The target was the fertility inhibition FinO-like protein from Acaryochloris, possibly a single domain of it.

Target sequence: MATAANIQITCKISEIPKSKIVNGLVEFYLTENNQAVIVRVKPKQFKKLTDHQFEYWAASIVGKLGPVNARGFELLNPGIQVYPRKPKAGEAPNPSSNQTNPPSTGKKNLTEGVHFG

Starting nanobody, numbered sequentially like the target: QVQLVESGGGLVQAGGSLRLSCAASGRTSSISSIGWFRQAPGKEREIVGAIWLEIGLTYYADSVRGRVTISRDYAQNTVYLQMNSLKPEDTAVYYCAAKLDNEITWPPPPEEYDYWGQGTQVTVSS

This is the structural model for those sequences.
Amino acid sequence: MATAANIQITCKISEIPKSKIVNGLVEFYLTENNQAVIVRVKPKQFKKLTDHQFEYWAASIVGKLGPVNARGFELLNPGIQVYPRKPKAGEAPNPSSNQTNPPSTGKKNLTEGVHFG
Amino acid sequence: QVQLVESGGGLVQAGGSLRLSCAASGRTSSISSIGWFRQAPGKEREIVGAIWLEIGLTYYADSVRGRVTISRDYAQNTVYLQMNSLKPEDTAVYYCAAKLDNEITWPPPPEEYDYWGQGTQVTVSS
Repeated sequence: MATAANIQITCKISEIPKSKIVNGLVEFYLTENNQAVIVRVKPKQFKKLTDHQFEYWAASIVGKLGPVNARGFELLNPGIQVYPRKPKAGEAPNPSSNQTNPPSTGKKNLTEGVHFG
Repeated sequence: QVQLVESGGGLVQAGGSLRLSCAASGRTSSISSIGWFRQAPGKEREIVGAIWLEIGLTYYADSVRGRVTISRDYAQNTVYLQMNSLKPEDTAVYYCAAKLDNEITWPPPPEEYDYWGQGTQVTVSS
């Protein structure tokens, strides 16, 4: 019926995704047009997103088409690569790297959130 | 409910070192990240660094990069901020803060930290 193929999916991101730890892996979801991609990587792979010195960056997350489930389709054997890019007009630097974060983050602390418990 | 107590502050000469402690009590198993912040007189509070406890990932602000290290004592529910090569501009009240929600945008912005300690004074003399 259908022709066999080798499907590779490349997801590009310019911010560190909101993540959680599931069974020792960093899990996050990437979305576009109501389609979701589930990514689960070892912490070492995830740290590539934070262990660079680029002020303006993007990352490619590359893997194979995996099973579809209620949370979206899974990206199999994901690999992450970070690279520098040219900023768009008026764009602030990407949030975070592990040791070098854009100067605009963290300067506005929420003093009204300080409570003595 | 989580309580945080900072300690280890004090007076130190420029070039010196100091280790701050953030002791956590209460529902400490729910803490996903500890952040360190500081506020100097007349200035806004700023992040110093943070740790994502489950994976040990650390973040450090540019102003302290290479001079500070965040570590933890898992058994004592305590996170440390080791500060080396201290400068007069490091003079501030230092706060630790805890984030409980385990879904994290790294590094967590200050508004995502749920509980804050009382602060400990660090004074660096020239």

Nothing was measured experimentally, so all structures and binding effects are computational predictions.

The first design changed nanobody isoleucine 55 to phenylalanine, asparagine 102 to glutamine and glutamate 111 to arginine. It scored far below the start and had no reliable binding pose. Ile55, in CDR2, had rested against target Ile21 and Pro43, where an aromatic ring may have been too bulky. The other two positions had made little contact.

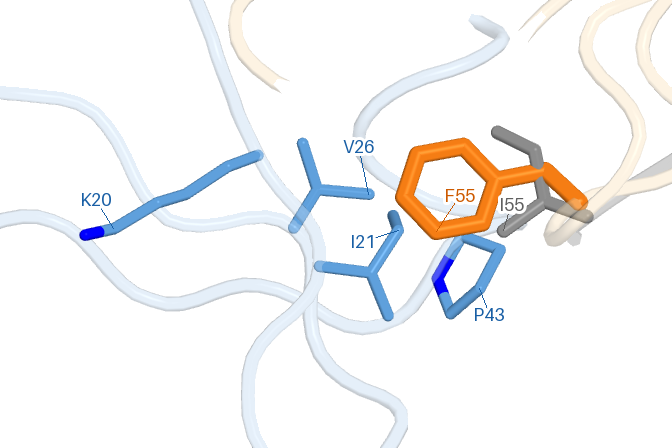
Isoleucine 55 to phenylalanine, overlaid on the earlier pose near target Ile21 and Pro43, with the old side chain gray, the new orange and the target blue. These views use one predicted model apiece and draw its polar contacts as dashes; some don't hold up in repeat predictions, and the text doesn't count them.

Mutating aspartate 101 to asparagine and glutamate 103 to aspartate in CDR3 was predicted to be very harmful, leaving no dependable pose. Asp101 had lacked a steady contact, but Glu103 had lain against target Lys18. Aspartate kept the negative charge but perhaps lacked the reach.

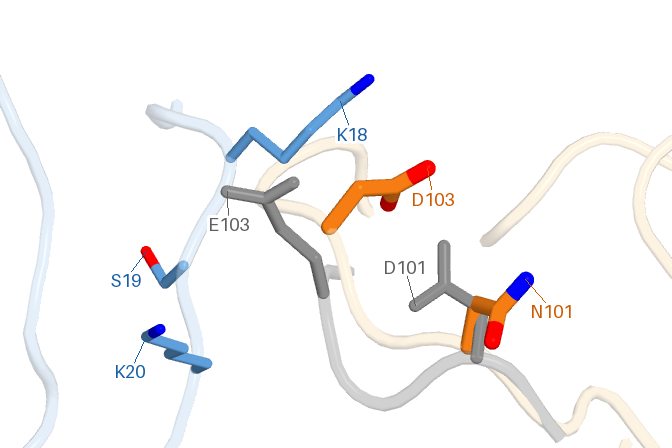
Glutamate 103 to aspartate and aspartate 101 to asparagine, overlaid near target Lys18 and Lys20.

The next design combined glutamate 54 to arginine, leucine 57 to tyrosine and proline 107 to alanine. It scored far lower and could not be placed with confidence. Glu54 had touched target Ile21, Leu57 target Phe46 and Lys47, and Pro107 target Ser96. Larger side chains at 54 and 57 may have crowded this surface.

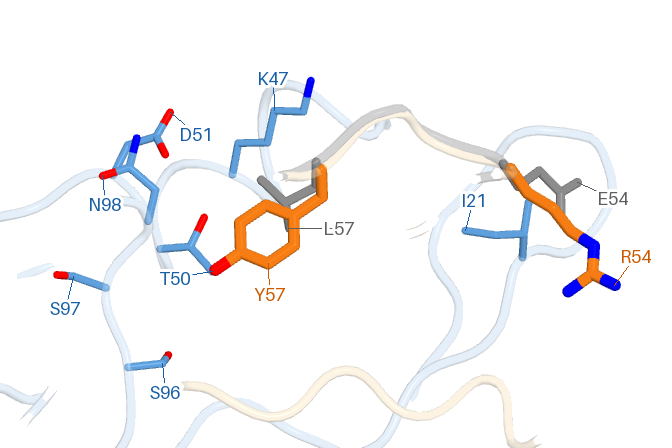
Leucine 57 to tyrosine and glutamate 54 to arginine, overlaid near target Ile21 and Lys47.

Leucine 57 to aspartate, tyrosine 59 to histidine and proline 107 to aspartate were together expected to hurt badly, and the pose became uncertain. Tyr59 had only grazed the target. Aspartate 57 offered a charge partner for target Lys47, but probably could not replace leucine's nonpolar contact with Phe46.

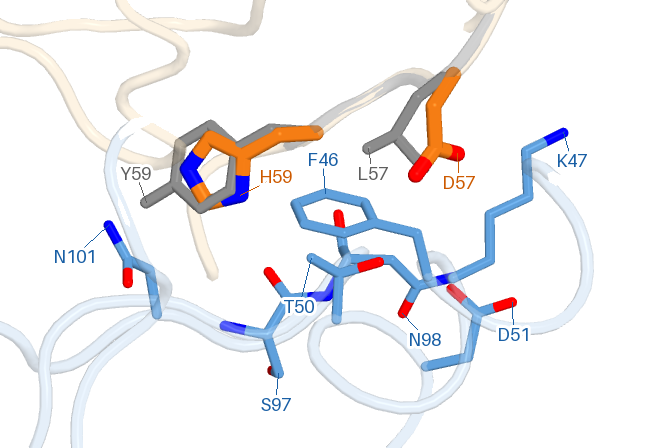
Leucine 57 to aspartate and tyrosine 59 to histidine, overlaid near target Phe46, Lys47 and Asn98.

Changing tryptophan 52 to phenylalanine, glutamate 54 to isoleucine and asparagine 102 to glycine put the design far below the start, without a credible pose. Trp52 had covered target Ser19, Ile21 and Phe46. A smaller ring may have left a gap, and glycine may have loosened CDR3.

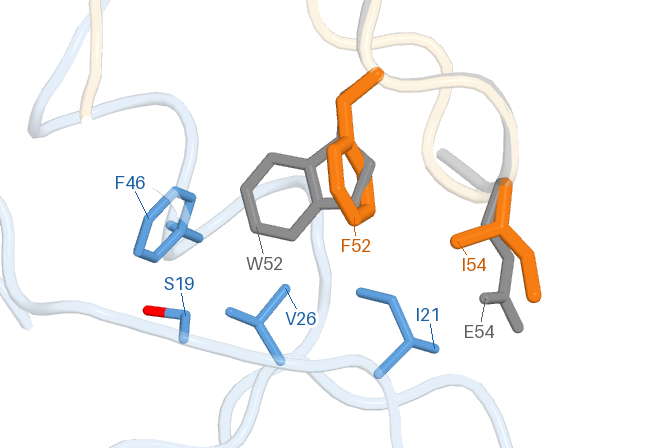
Tryptophan 52 to phenylalanine and glutamate 54 to isoleucine, overlaid near target Ile21 and Phe46.

A design with glutamate 103 to isoleucine, isoleucine 104 to serine and proline 110 to glutamine also scored far lower and found no settled pose. It removed the negative charge beside target Lys18. Ile104 had formed a backbone hydrogen bond with target Ser19; serine could in principle have kept that bond, but offered little nonpolar surface to support it.

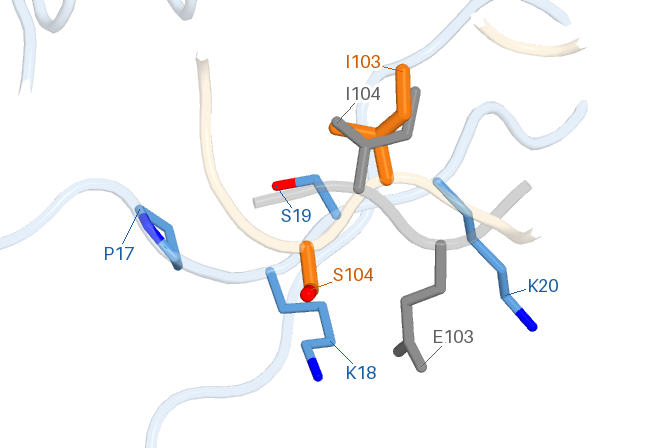
Isoleucine 104 to serine and glutamate 103 to isoleucine, overlaid near target Lys18 and Ser19.

Threonine 58 to leucine with proline 107 to leucine was predicted to be helpful, and this design became the parent sequence. Thr58 had merely brushed target Gln99, whereas Leu58 packed against target His115. Position 107 lost its contact with target Ser96.

The pose shifted, drawing nanobody Trp52 away from target Ser19 and Phe46. Glu54 gained a hydrogen bond to the backbone of target Gly24, Asn102 paired backbone to backbone with target Ile21, and Glu103 formed a salt bridge with target Lys18. These polar contacts may explain the gain, though neither mutation could be credited alone.

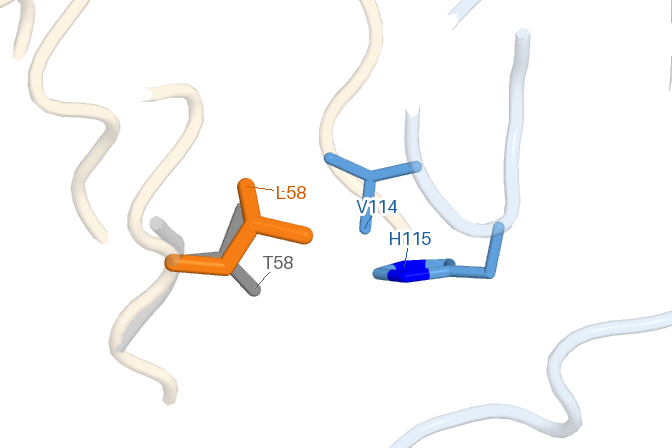
Threonine 58 to leucine near target Val114 and His115, with the old nanobody overlaid on the new pose.

Glycine 56 to aspartate, leucine 58 to proline and glutamate 103 to aspartate scored far below the parent sequence, with no trustworthy pose. Gly56 had been only lightly in touch with target Lys47. Proline may have distorted CDR2 where Leu58 had met target His115, and shortening Glu103 may have broken the salt bridge.

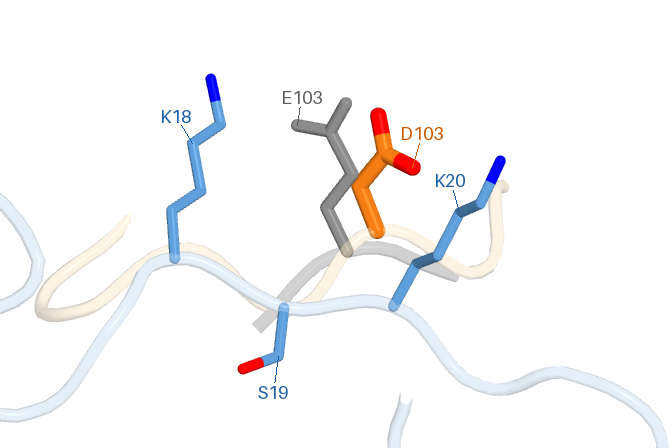
Glutamate 103 to aspartate beside target Lys18, Ser19 and Lys20.

Mutating glutamate 54 to alanine and isoleucine 104 to glutamine was expected to hurt greatly, and no convincing pose emerged. Alanine could not supply Glu54's hydrogen bond to target Gly24. Glutamine put a polar amide where Ile104 had nestled against target Ile21 and Val26, probably a poor match.

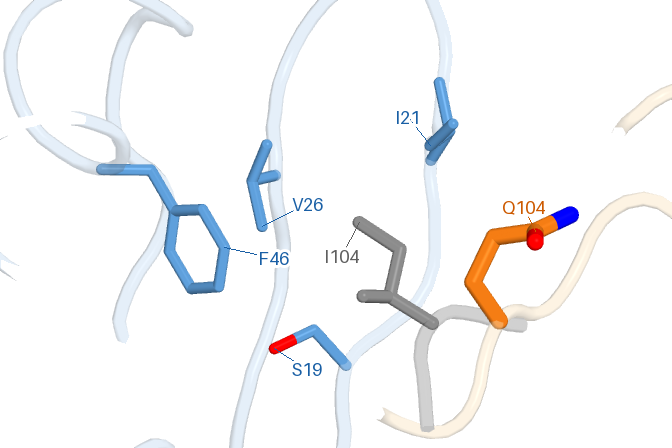
Isoleucine 104 to glutamine, overlaid near target Ser19, Ile21, Val26 and Phe46.

Leucine 58 to tryptophan with isoleucine 104 to methionine scored much lower too, again without a reliable pose. Both positions stayed hydrophobic, which suggested that shape mattered. Tryptophan may have been too large beside target His115, or flexible methionine may have fitted target Ile21 and Val26 less well than branched isoleucine.

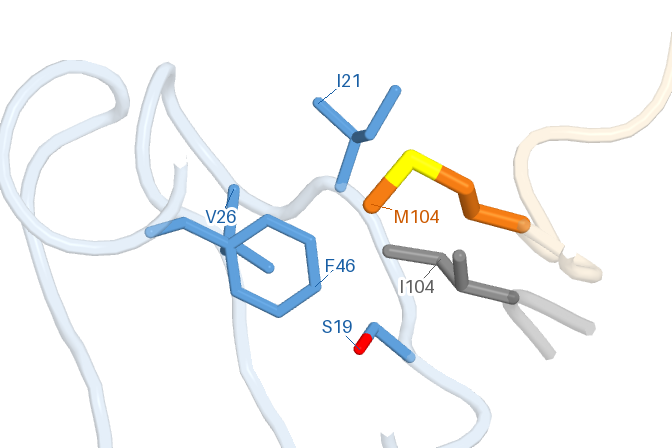
Isoleucine 104 to methionine among target Ser19, Ile21, Val26 and Phe46.

The combination of serine 32 to glycine, isoleucine 55 to leucine and threonine 105 to proline was predicted to be strongly harmful, leaving the pose unresolved. Ser32, in CDR1, and Thr105 had hardly met the target. Ile55 had packed against target Ile21 and Pro43 and hydrogen-bonded through its backbone to Lys47. Different branching there, or a proline next to Ile104, may have disturbed the fit.

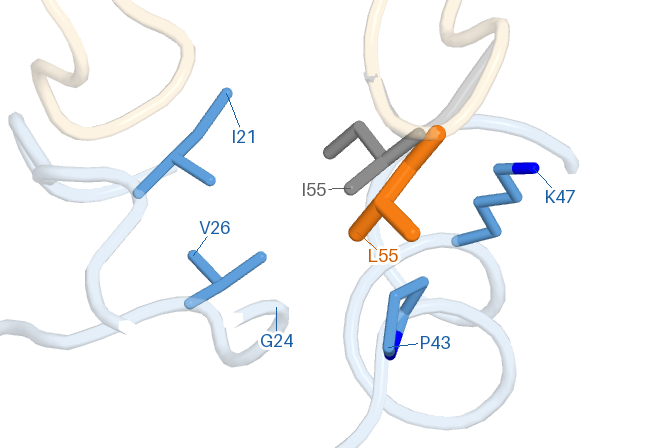
Isoleucine 55 to leucine, overlaid near target Ile21, Pro43 and Lys47.

Serine 32 to glycine, glycine 56 to aspartate and leucine 58 to isoleucine scored above the parent sequence and were carried forward. In a shifted pose, position 58 exchanged its contact with target His115 for a backbone hydrogen bond to target Asn98. Gly32 made no steady contact, and Asp56 only skimmed target Lys47. Nanobody Asn102 lost a hydrogen bond to target Ile21 but kept their backbone pairing. These contacts did not clearly explain the gain, but the mutations at 32 and 56, previously part of poorer designs, were evidently tolerated here.

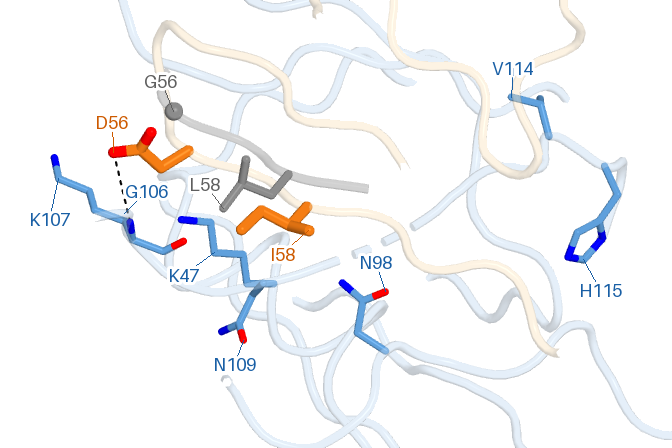
Leucine 58 to isoleucine and glycine 56 to aspartate near target Lys47, Asn98 and His115.

Asparagine 102 to methionine, isoleucine 104 to phenylalanine and threonine 105 to serine were expected to hurt severely, and the design could not be confidently positioned. Asn102 and Ile104 had paired with the backbone of target Ile21 and Ser19, respectively. Phenylalanine may have overfilled the space among target Ile21, Val26 and Phe46, prying those backbones apart.

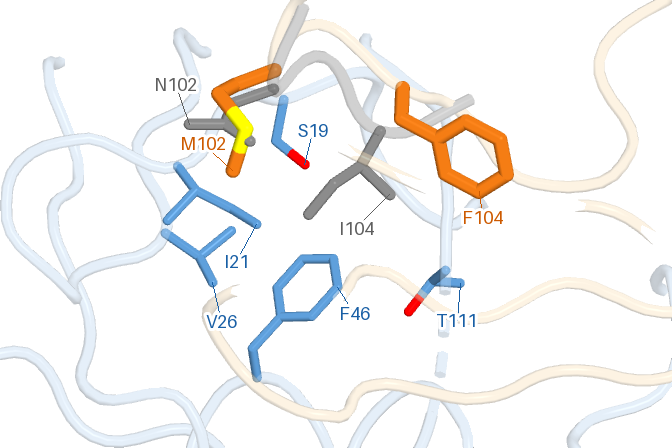
Isoleucine 104 to phenylalanine and asparagine 102 to methionine, overlaid near target Ile21, Val26 and Phe46.

With isoleucine 104 to valine and tryptophan 106 to tyrosine, the design scored far below the parent sequence. Val104 kept the backbone bond to target Ser19 and still touched Ile21, but no longer reached Val26 or Phe46. Trp106 had lain against target Ile16, Thr50 and Asn98, whereas Tyr106 met Pro95 instead. The pose moved, and new packing between nanobody Tyr59 and target Thr50 apparently did not make up for the losses.

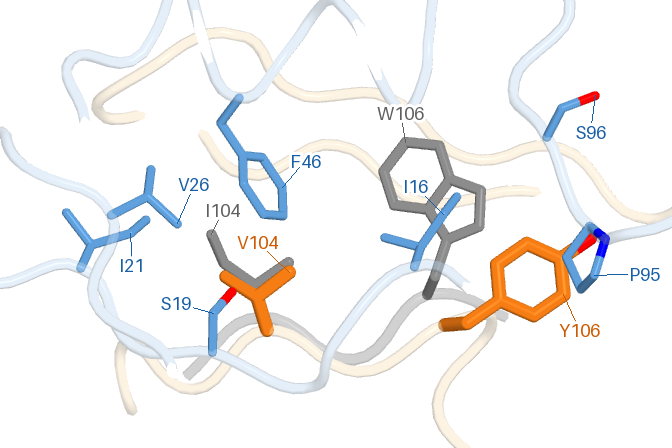
Isoleucine 104 to valine and tryptophan 106 to tyrosine near target Ile16, Val26, Phe46 and Pro95.

Isoleucine 55 to valine, leucine 57 to glutamine and glutamate 103 to arginine were predicted to be highly harmful, giving no dependable pose. The first two reduced the nonpolar surface facing target Ile21, Pro43 and Phe46. Glu103 had made only glancing contact in this parent sequence, but arginine may have been repelled by target Lys18 and Lys20.

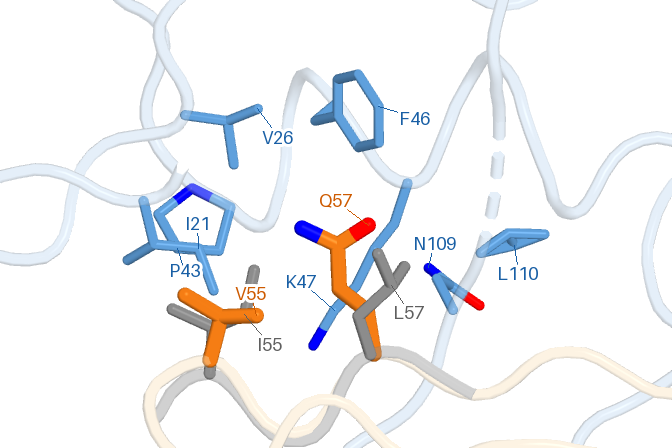
Leucine 57 to glutamine and isoleucine 55 to valine, overlaid near target Ile21, Pro43, Phe46 and Lys47.

Aspartate 56 to tryptophan with tryptophan 106 to isoleucine scored far lower. Trp56 only brushed target Pro43, while Ile106 kept target Thr50 and picked up Ser97 but lost Ile16 and Asn98. As the pose shifted, nanobody Ile55 also lost its backbone bond to target Lys47. Both replacements of Trp106 had thus given up target Ile16, suggesting that the large ring was needed to span from there to Thr50.

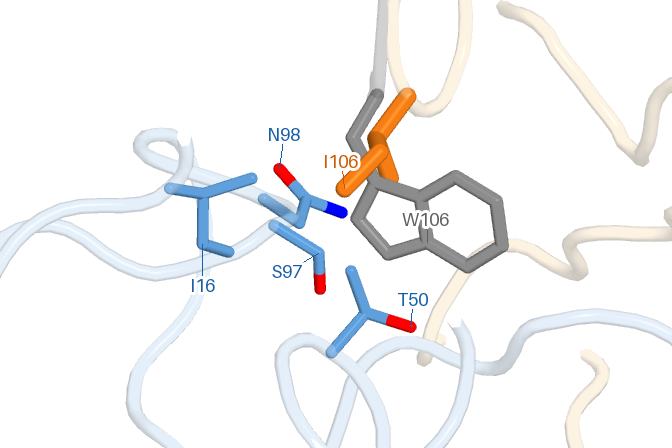
Tryptophan 106 to isoleucine near target Ile16, Thr50 and Ser97, with the old nanobody overlaid on the new pose.

Leucine 107 to proline and proline 109 to arginine were expected to help, and both were kept. The first restored the starting residue. Leu107 had scarcely touched target Pro95, and neither new residue made a steady contact. The pose shifted, perhaps through a change in CDR3 shape, but direct contacts did not explain the gain.

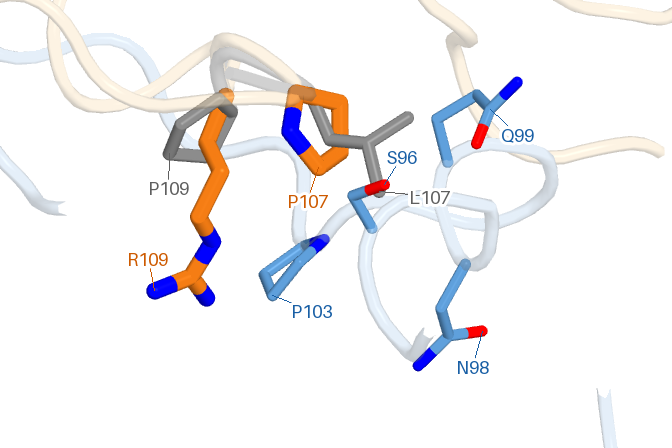
Leucine 107 to proline and proline 109 to arginine near target Ser96 and Asn98, with the old nanobody overlaid on the new pose.

This design was the best overall, scoring far above the start with a confidently predicted interface. It differed from the start at Gly32, Asp56, Ile58 and Arg109.

Final sequence: QVQLVESGGGLVQAGGSLRLSCAASGRTSSIGSIGWFRQAPGKEREIVGAIWLEIDLIYYADSVRGRVTISRDYAQNTVYLQMNSLKPEDTAVYYCAAKLDNEITWPPRPEEYDYWGQGTQVTVSS

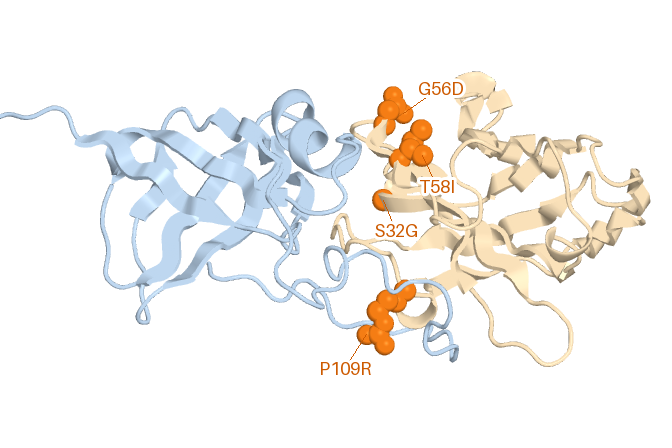
The final complex, with the target pale blue, the nanobody pale orange and side chains differing from the start as orange spheres.

The predictions favored a binder that closely fitted the target's hydrophobic patch at Ile21, Val26, Pro43 and Phe46. Nanobody Trp52 and the branched aliphatic residues Ile55, Leu57 and Ile104 covered this patch, while the large ring of Trp106 spanned target Ile16 and Thr50. Polar contacts completed the interface: the backbones of Asn102, Ile104 and Ile55 bonded to target Ile21, Ser19 and Lys47, respectively, and the long acidic side chains of Glu54 and Glu103 reached target Gly24 and Lys18.

Because mutations always came in groups, preferences at single positions remained inferences. The predictions argued against resizing or reshaping the central hydrophobic residues, making them polar, or shortening Glu103 or removing its charge. They favored preserving this core and varying the positions around it, such as 32, 56, 58, 107 and 109.